Researcher: This site on a DUF943 family protein from Proteus mirabilis mixes exposed strand backbone, hydrophobic side chains and charges of both signs. A binder has to cover the greasy parts without stranding the polar ones.

The target sequence is: TYTTSILVEDFTITDYGKIIWWKNNQDVLDKKYDLFKNKNSLFLISIWNYGDGYLEEGKYDRLCFTEIKSNKKCIEKDKVMSIMYSLNEEEIRIGNSAYIKDKNGSFIKKDKDTNTTITVVPNA

The starting minibinder is: NPKIIKIGKAKSKFTKEQKRLLRILKRFKKEKGDVELYSILKDFLWRDPERIKEYMKKHGIKV

Here is the predicted structure of the unmutated complex.
Amino acid sequence: TYTTSILVEDFTITDYGKIIWWKNNQDVLDKKYDLFKNKNSLFLISIWNYGDGYLEEGKYDRLCFTEIKSNKKCIEKDKVMSIMYSLNEEEIRIGNSAYIKDKNGSFIKKDKDTNTTITVVPNA
Amino acid sequence: NPKIIKIGKAKSKFTKEQKRLLRILKRFKKEKGDVELYSILKDFLWRDPERIKEYMKKHGIKV
């Protein structure tokens, strides 16, 4: 499959902190969990807050982990960020903001509307 | 410092919009026969309906 969900706790709250975390950890995570199985194709990694822990799905709109052998295998949907790779472009989305990786490895905030300032997150 | 609780596959129930997009994907699969692309895009439906629309457009699928 081409999608992976990562469930986390104690994640930093700022866009900058989230992007720096991804930059610093993506290689270690890929080495351990094979996240980028098809780098010349597309993938989506979605990162979600654990919140109050696992719940039954019930009638609610919840995200449910298919490998867990329990009725309590779902979480409330509270997205931290997502990373999509397609057509040789890596894009991070955090809330309503989107960031693309430039040729130098820095992340540049995409201008969705005319009044958005482009913010560079440098390649550290 | 973030703590990773789990890494794996997760799914959710389809919303009304996701069901609409799924119908479009099924029609595209029937017309083009591309089972692999269909499977990939169906996997994406659970994550982000707006992101999936961008993907469908990139692959020539009218939304």

Modeller: Every structure and outcome here is computed, not measured. The binder's strand pairs with the target strand running through S5, L7 and E9, while a loop and helices 2 and 3 cover nearby surface. Each trial makes replacements in the binder and is compared with the template, the best design so far. Only improvements carry forward.

Researcher: What does I4T/Y55V do? I4, in the strand, rests on target I6 and L29, and Y55, in helix 3, on target M84.

Modeller: Predicted affinity falls. V55 still meets target M84, but T4 only grazes its neighbours. Lost hydrophobic packing is a plausible cause, though either replacement could be responsible.

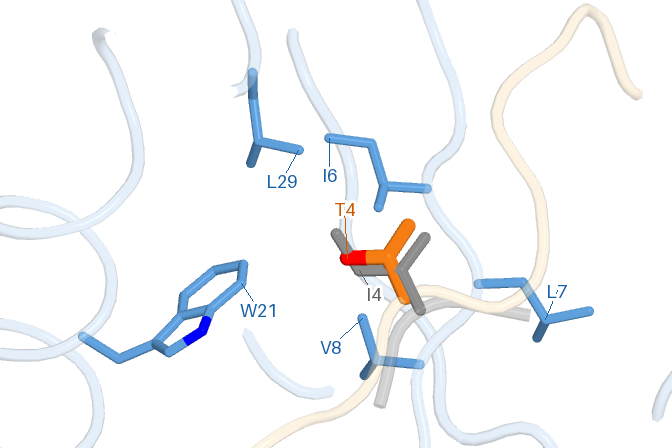
I4T is shown near target I6, L7 and L29, with the old side chain gray, the new one orange and target residues blue. Here and below, any dashes link polar atoms that lie close in one sampled model; the discussion ignores those that don't recur across predictions.

Researcher: And P2W/E36F? P2 lies on target F11 and W21, and E36, in helix 2, hydrogen-bonds to target Y2.

Modeller: The pair is predicted to be neutral. W2 also reaches target N25, and F36 trades the hydrogen bond for packing. The added aromatic surface seems to bring no net benefit.

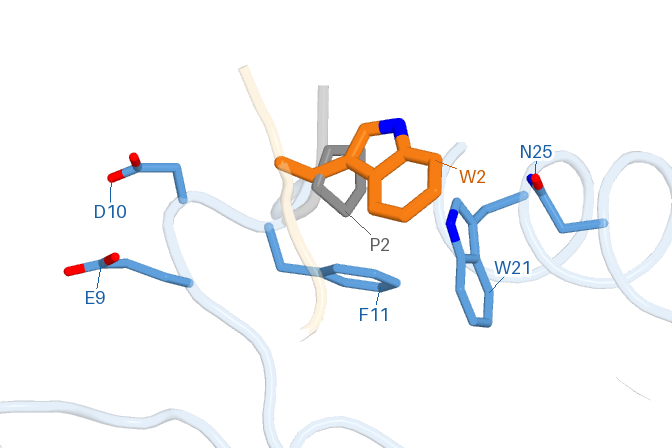
P2W is shown beside target F11, W21 and N25.

Researcher: What about I4M/R47Q? I4 touches target I6 and L29, while R47, in helix 2, hydrogen-bonds to target T3 and leans on L44.

Modeller: Predicted affinity holds steady. M4 adds target Y33, and Q47 hydrogen-bonds to target S5 and S46 instead, perhaps an even exchange.

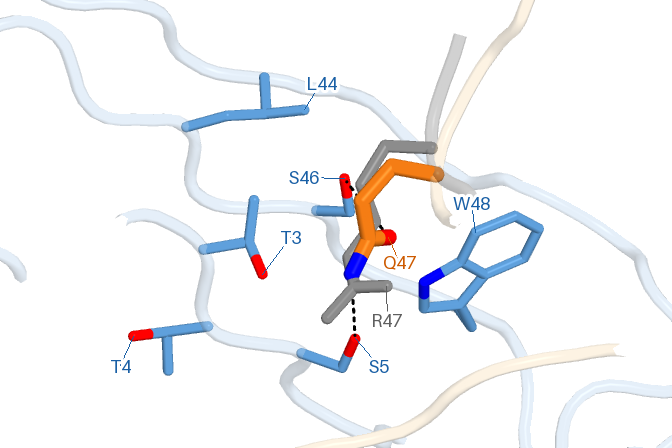
R47Q is shown among target T3, S5, L44 and S46.

Researcher: What if Y55L replaces the ring lying against target M84?

Modeller: That is predicted to be harmless. L55 has no lasting contact with the target, which suggests the ring contributes little.

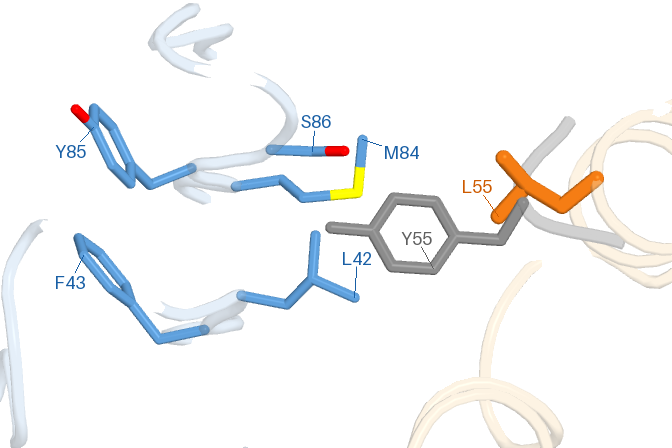
Y55L is shown near target L42, F43 and M84.

Researcher: How does K3H/K6W fare? These strand lysines pair through their backbones with target E9 and L7, and K6 touches target F65 and I68.

Modeller: Predicted affinity is about the same. Both backbone pairings survive, and W6 spreads onto target L7 and E67. Main-chain bonding may explain the tolerance.

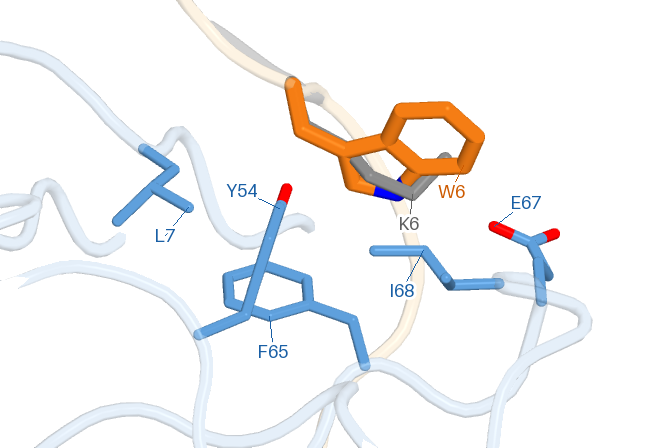
K6W is shown with target L7, F65, E67 and I68.

Researcher: And S39N/R47T in helix 2? S39 has no stable partner, and R47 contacts target T3 and L44.

Modeller: Predicted affinity rises, and this becomes the template. N39 brushes target Y2, while T47 sits against target W48 and its backbone hydrogen-bonds to target K79. Binder D48 also gains a salt bridge to that lysine. A compact residue may fit better at 47, but the two replacements are not separated.

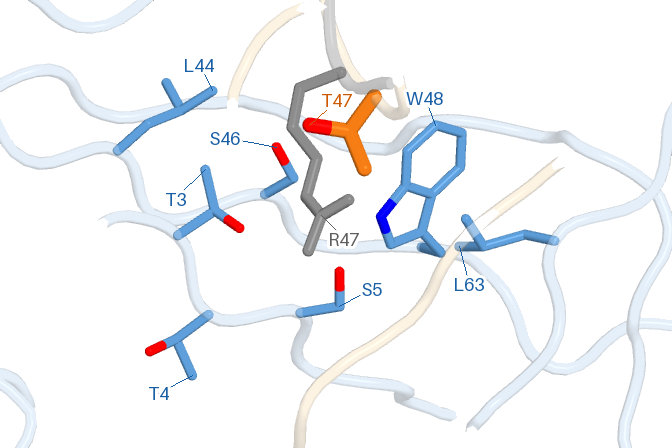
R47T is shown among target T3, L44 and W48.

Researcher: What does T47V do to that threonine beside target W48 and K79?

Modeller: It is predicted to be beneficial and is carried forward. V47 keeps the same contacts, so they don't explain the gain. Valine has a methyl in place of threonine's hydroxyl, which may cost less to shield from water.

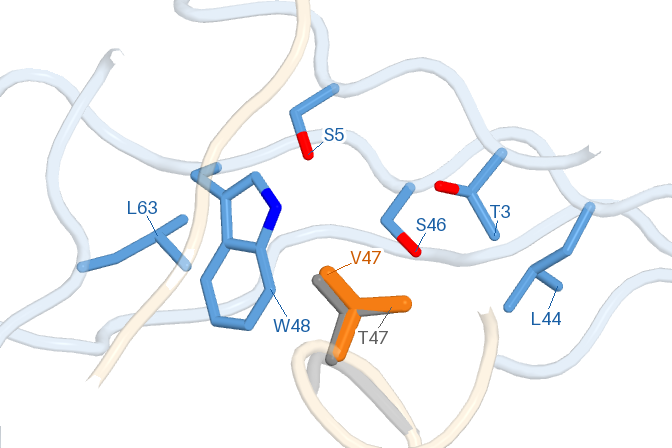
T47V is shown near target L44, S46 and W48.

Researcher: What about A10G/W46Q? A10, in the loop, rests on target L63 and F65, and W46 skims target L63 and K77.

Modeller: Predicted affinity increases, and both join the template. G10 touches the target only lightly, and Q46 just reaches target K77. Glycine might ease the loop's fit, or glutamine might suit a largely unused position, but the contacts don't settle it.

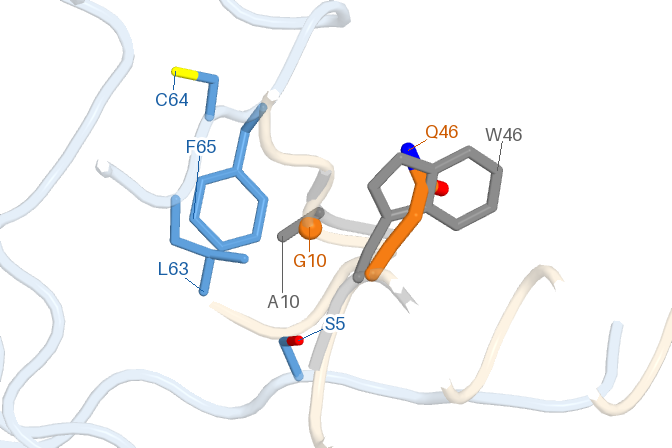
A10G/W46Q is shown with target S5, L63, C64 and F65.

Researcher: And R51L? R51, in helix 3, forms a salt bridge with target E91 but lies against the like-charged target R93.

Modeller: Predicted affinity falls sharply. L51 contacts target L44, M84 and R93, but the salt bridge is gone. That charge pair apparently outweighs both the new packing and any relief from repulsion.

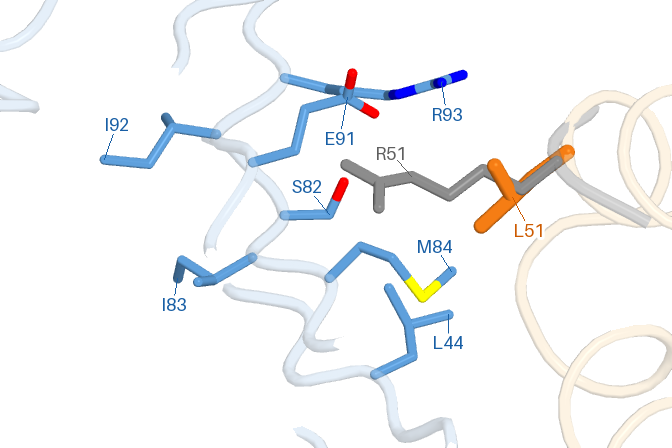
R51L is shown among target L44, M84, E91 and R93.

Researcher: What happens with I5K? I5 pairs with the backbone of target L7 and covers target L7, V8, E9 and Y50.

Modeller: It is predicted to be neutral. K5 keeps all but the V8 contact, probably because lysine's hydrocarbon stem can stand in for isoleucine.

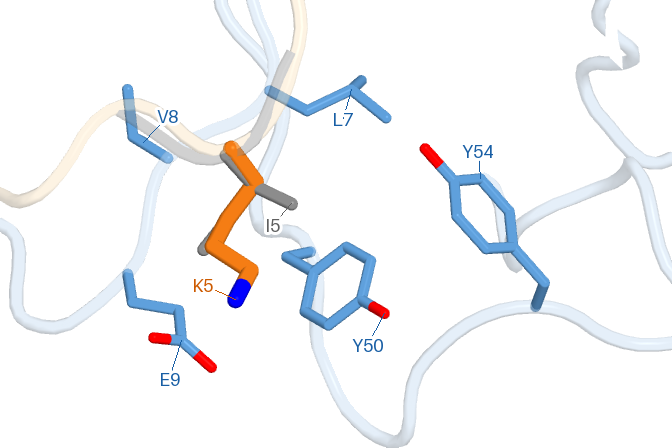
I5K is shown beside target L7, V8, E9 and Y50.

Researcher: How about D48E/R51F? D48, in the loop between helices 2 and 3, touches target L44 and pairs with K79, while R51 pairs with target E91.

Modeller: The combination is predicted to be harmful. E48 keeps its salt bridge and adds a hydrogen bond to target S82, whereas F51 merely lies against target R93. Losing the E91 pairing is the likely cost, as with leucine.

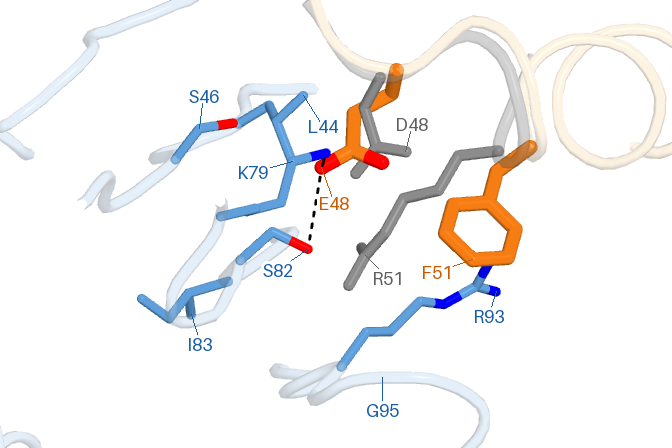
D48E/R51F is shown with target L44, K79, S82 and R93.

Researcher: And K6M/K13R? K6 now has a salt bridge to target E67. K13, in the loop, lies along target E57 and hydrogen-bonds to the backbone of target G58.

Modeller: Predicted affinity is essentially unchanged. M6 keeps the packing without the salt bridge, and R13 keeps its hydrogen bond and gains a bridge to target E57. Both may be tolerated, or their effects may cancel.

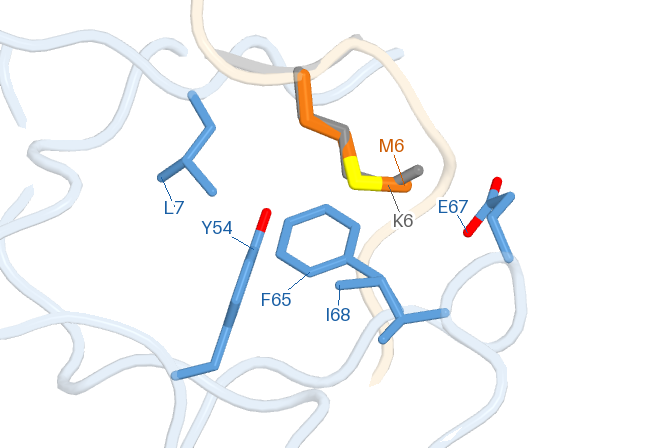
K6M is shown near target L7, F65, E67 and I68.

Researcher: What about K6H alone, where lysine meets target L7, F65, E67 and I68?

Modeller: It is predicted to be harmless. H6 keeps those neighbours and offers target E67 a hydrogen bond in place of the salt bridge, so a full charge seems unnecessary here.

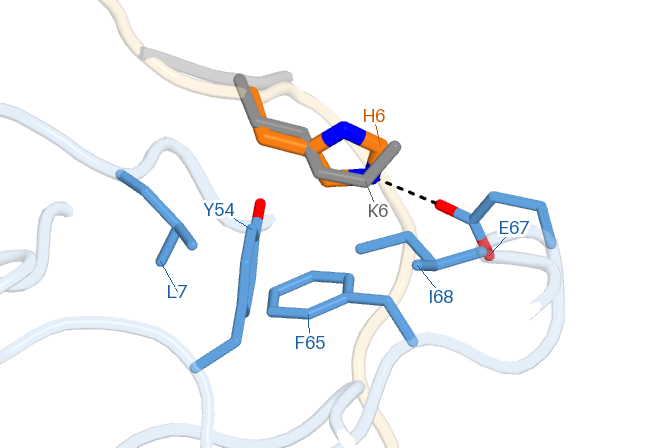
K6H is shown with target L7, F65, E67 and I68.

Researcher: How does I40N/D48E do? I40, in helix 2, covers target Y2 and L42, and D48 meets target L44 and K79.

Modeller: Predicted affinity decreases. N40 keeps its neighbours and hydrogen-bonds to the backbone of target L42, while E48 this time loses the bridge to target K79. Either that loss or a polar amide on a hydrophobic patch could account for it.

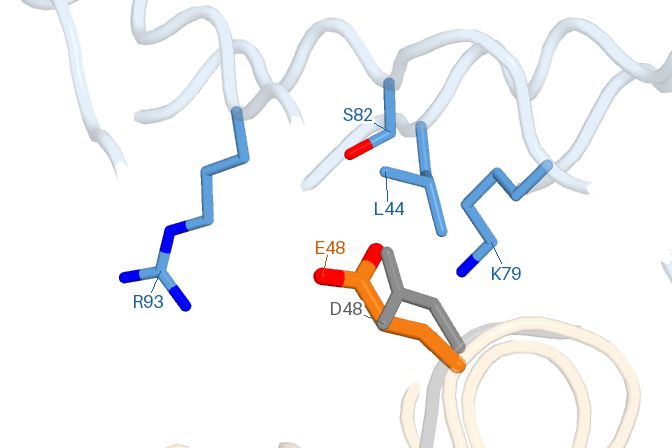
D48E is shown near target L44, K79 and S82.

Researcher: And K13Q, at the lysine beside target E57 and G58?

Modeller: It is predicted to be strongly deleterious. Q13 adds contacts with target D61 and R62, though helix 2 loses some with target Y2 and T3. Since the arginine variant is tolerated, positive charge near target E57 probably matters more than extra contacts.

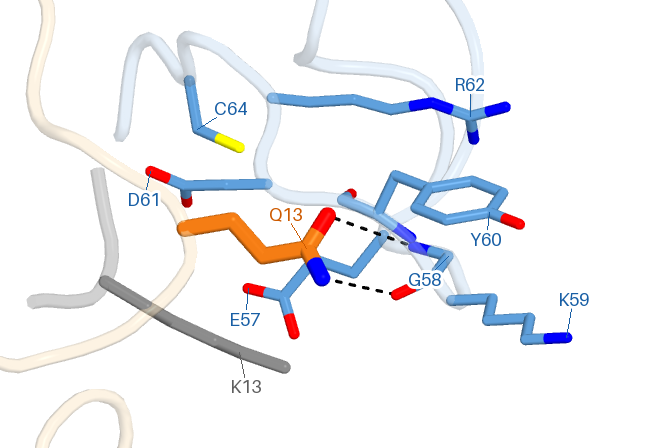
K13Q is shown among target E57, G58, D61 and R62.

Researcher: What of F44R/D48I? F44, in helix 2, spans target T3, L42, F43, L44 and M84, and D48 pairs with target K79.

Modeller: Predicted affinity falls steeply. R44 retains only target M84, and I48 touches target L44 but cannot form a salt bridge. The pair probably mismatches both spots, bringing charge to a greasy patch and removing it beside a lysine.

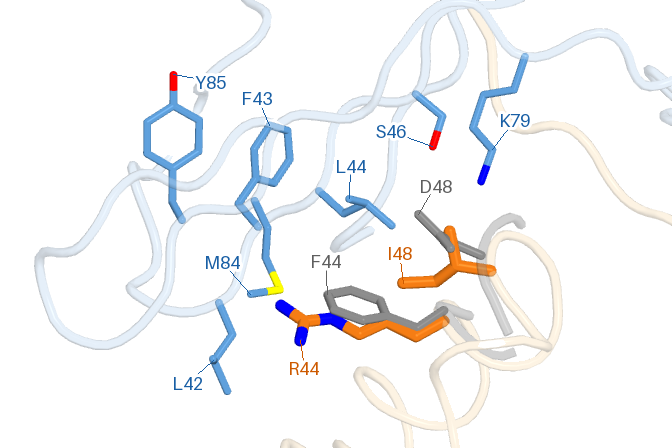
F44R/D48I is shown with target L42, F43, L44, K79 and M84.

Researcher: And G10L/D43H? G10 lightly brushes target S5 and L63 through F65, and D43, in helix 2, rests on target Y2.

Modeller: This is predicted to be very harmful. L10 presses against glycine's neighbours and target W48, H43 shifts to target T3, and binder F44 loses target T3 and L42. Bulk at 10 may push the binder out of position, though histidine could contribute.

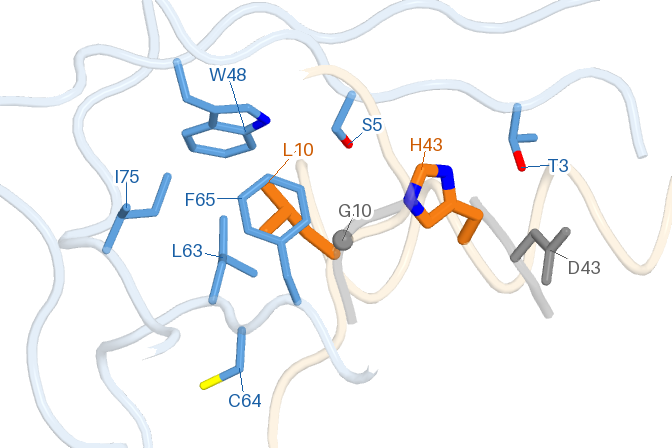
G10L/D43H is shown among target T3, S5, W48, L63 and F65.

Researcher: What does I7V do in the strand, where I7 meets target I6 and Y33?

Modeller: Predicted affinity stays level. V7 reaches both, so the extra carbon appears dispensable.

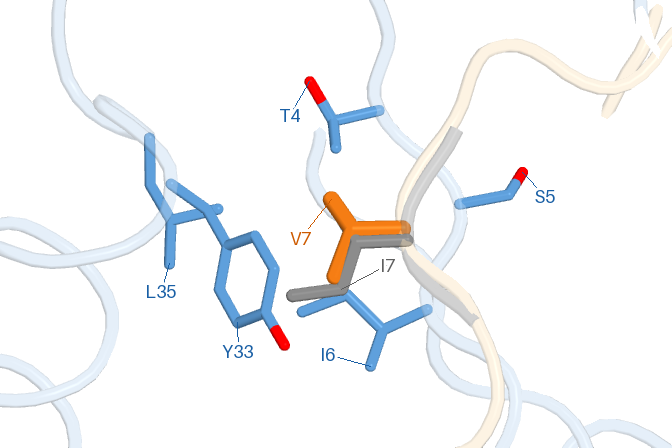
I7V is shown beside target I6 and Y33.

Researcher: How about K6H/V47K? K6 pairs with target E67, and in this template V47 sits loosely among target T3, S5, L44, S46, W48 and K79.

Modeller: Predicted affinity decreases greatly. H6 again hydrogen-bonds to target E67, while K47 lies on target T3 with a backbone hydrogen bond to target K79. Because K6H alone is neutral, V47K is the likely cause, perhaps by putting a long, positive side chain near that target lysine.

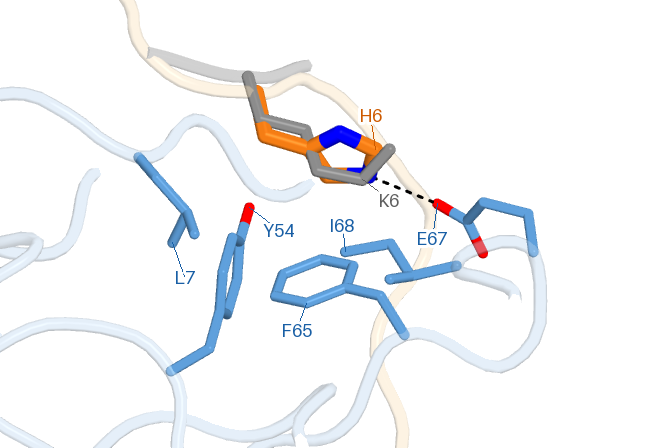
K6H is shown near target L7, Y54, F65 and E67.

Researcher: Which design ranks highest overall?

Modeller: The one carrying A10G/S39N/W46Q/R47V. Its predicted affinity is far higher than the start's, and its interface is modelled with confidence.

Its sequence is: NPKIIKIGKGKSKFTKEQKRLLRILKRFKKEKGDVELYNILKDFLQVDPERIKEYMKKHGIKV

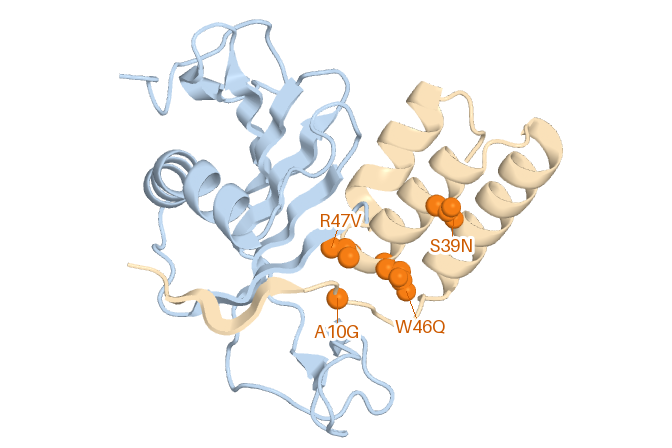
The final complex is shown with the target pale blue, the binder pale orange and side chains that differ from the start as orange spheres.

Researcher: So what does this target want from a binder?

Modeller: The predictions favor a strand that pairs with the backbone of target S5, L7 and E9. Binder positions 3, 5, 6 and 7 allow some variation, as does 55 in helix 3. The clearest preferences are a positive residue at 13 near target E57, arginine at 51 facing target E91, and compact, nonpolar valine at 47.

Paired replacements suggest, less firmly, hydrophobic residues at 4 and 40, phenylalanine at 44 over target L42, L44 and M84, a tiny residue at 10, and aspartate at 48 for target K79. The predictions argue against bulk at 10, long positive side chains at 44 or 47, and giving up the charge at 13 or 51 for more contact surface.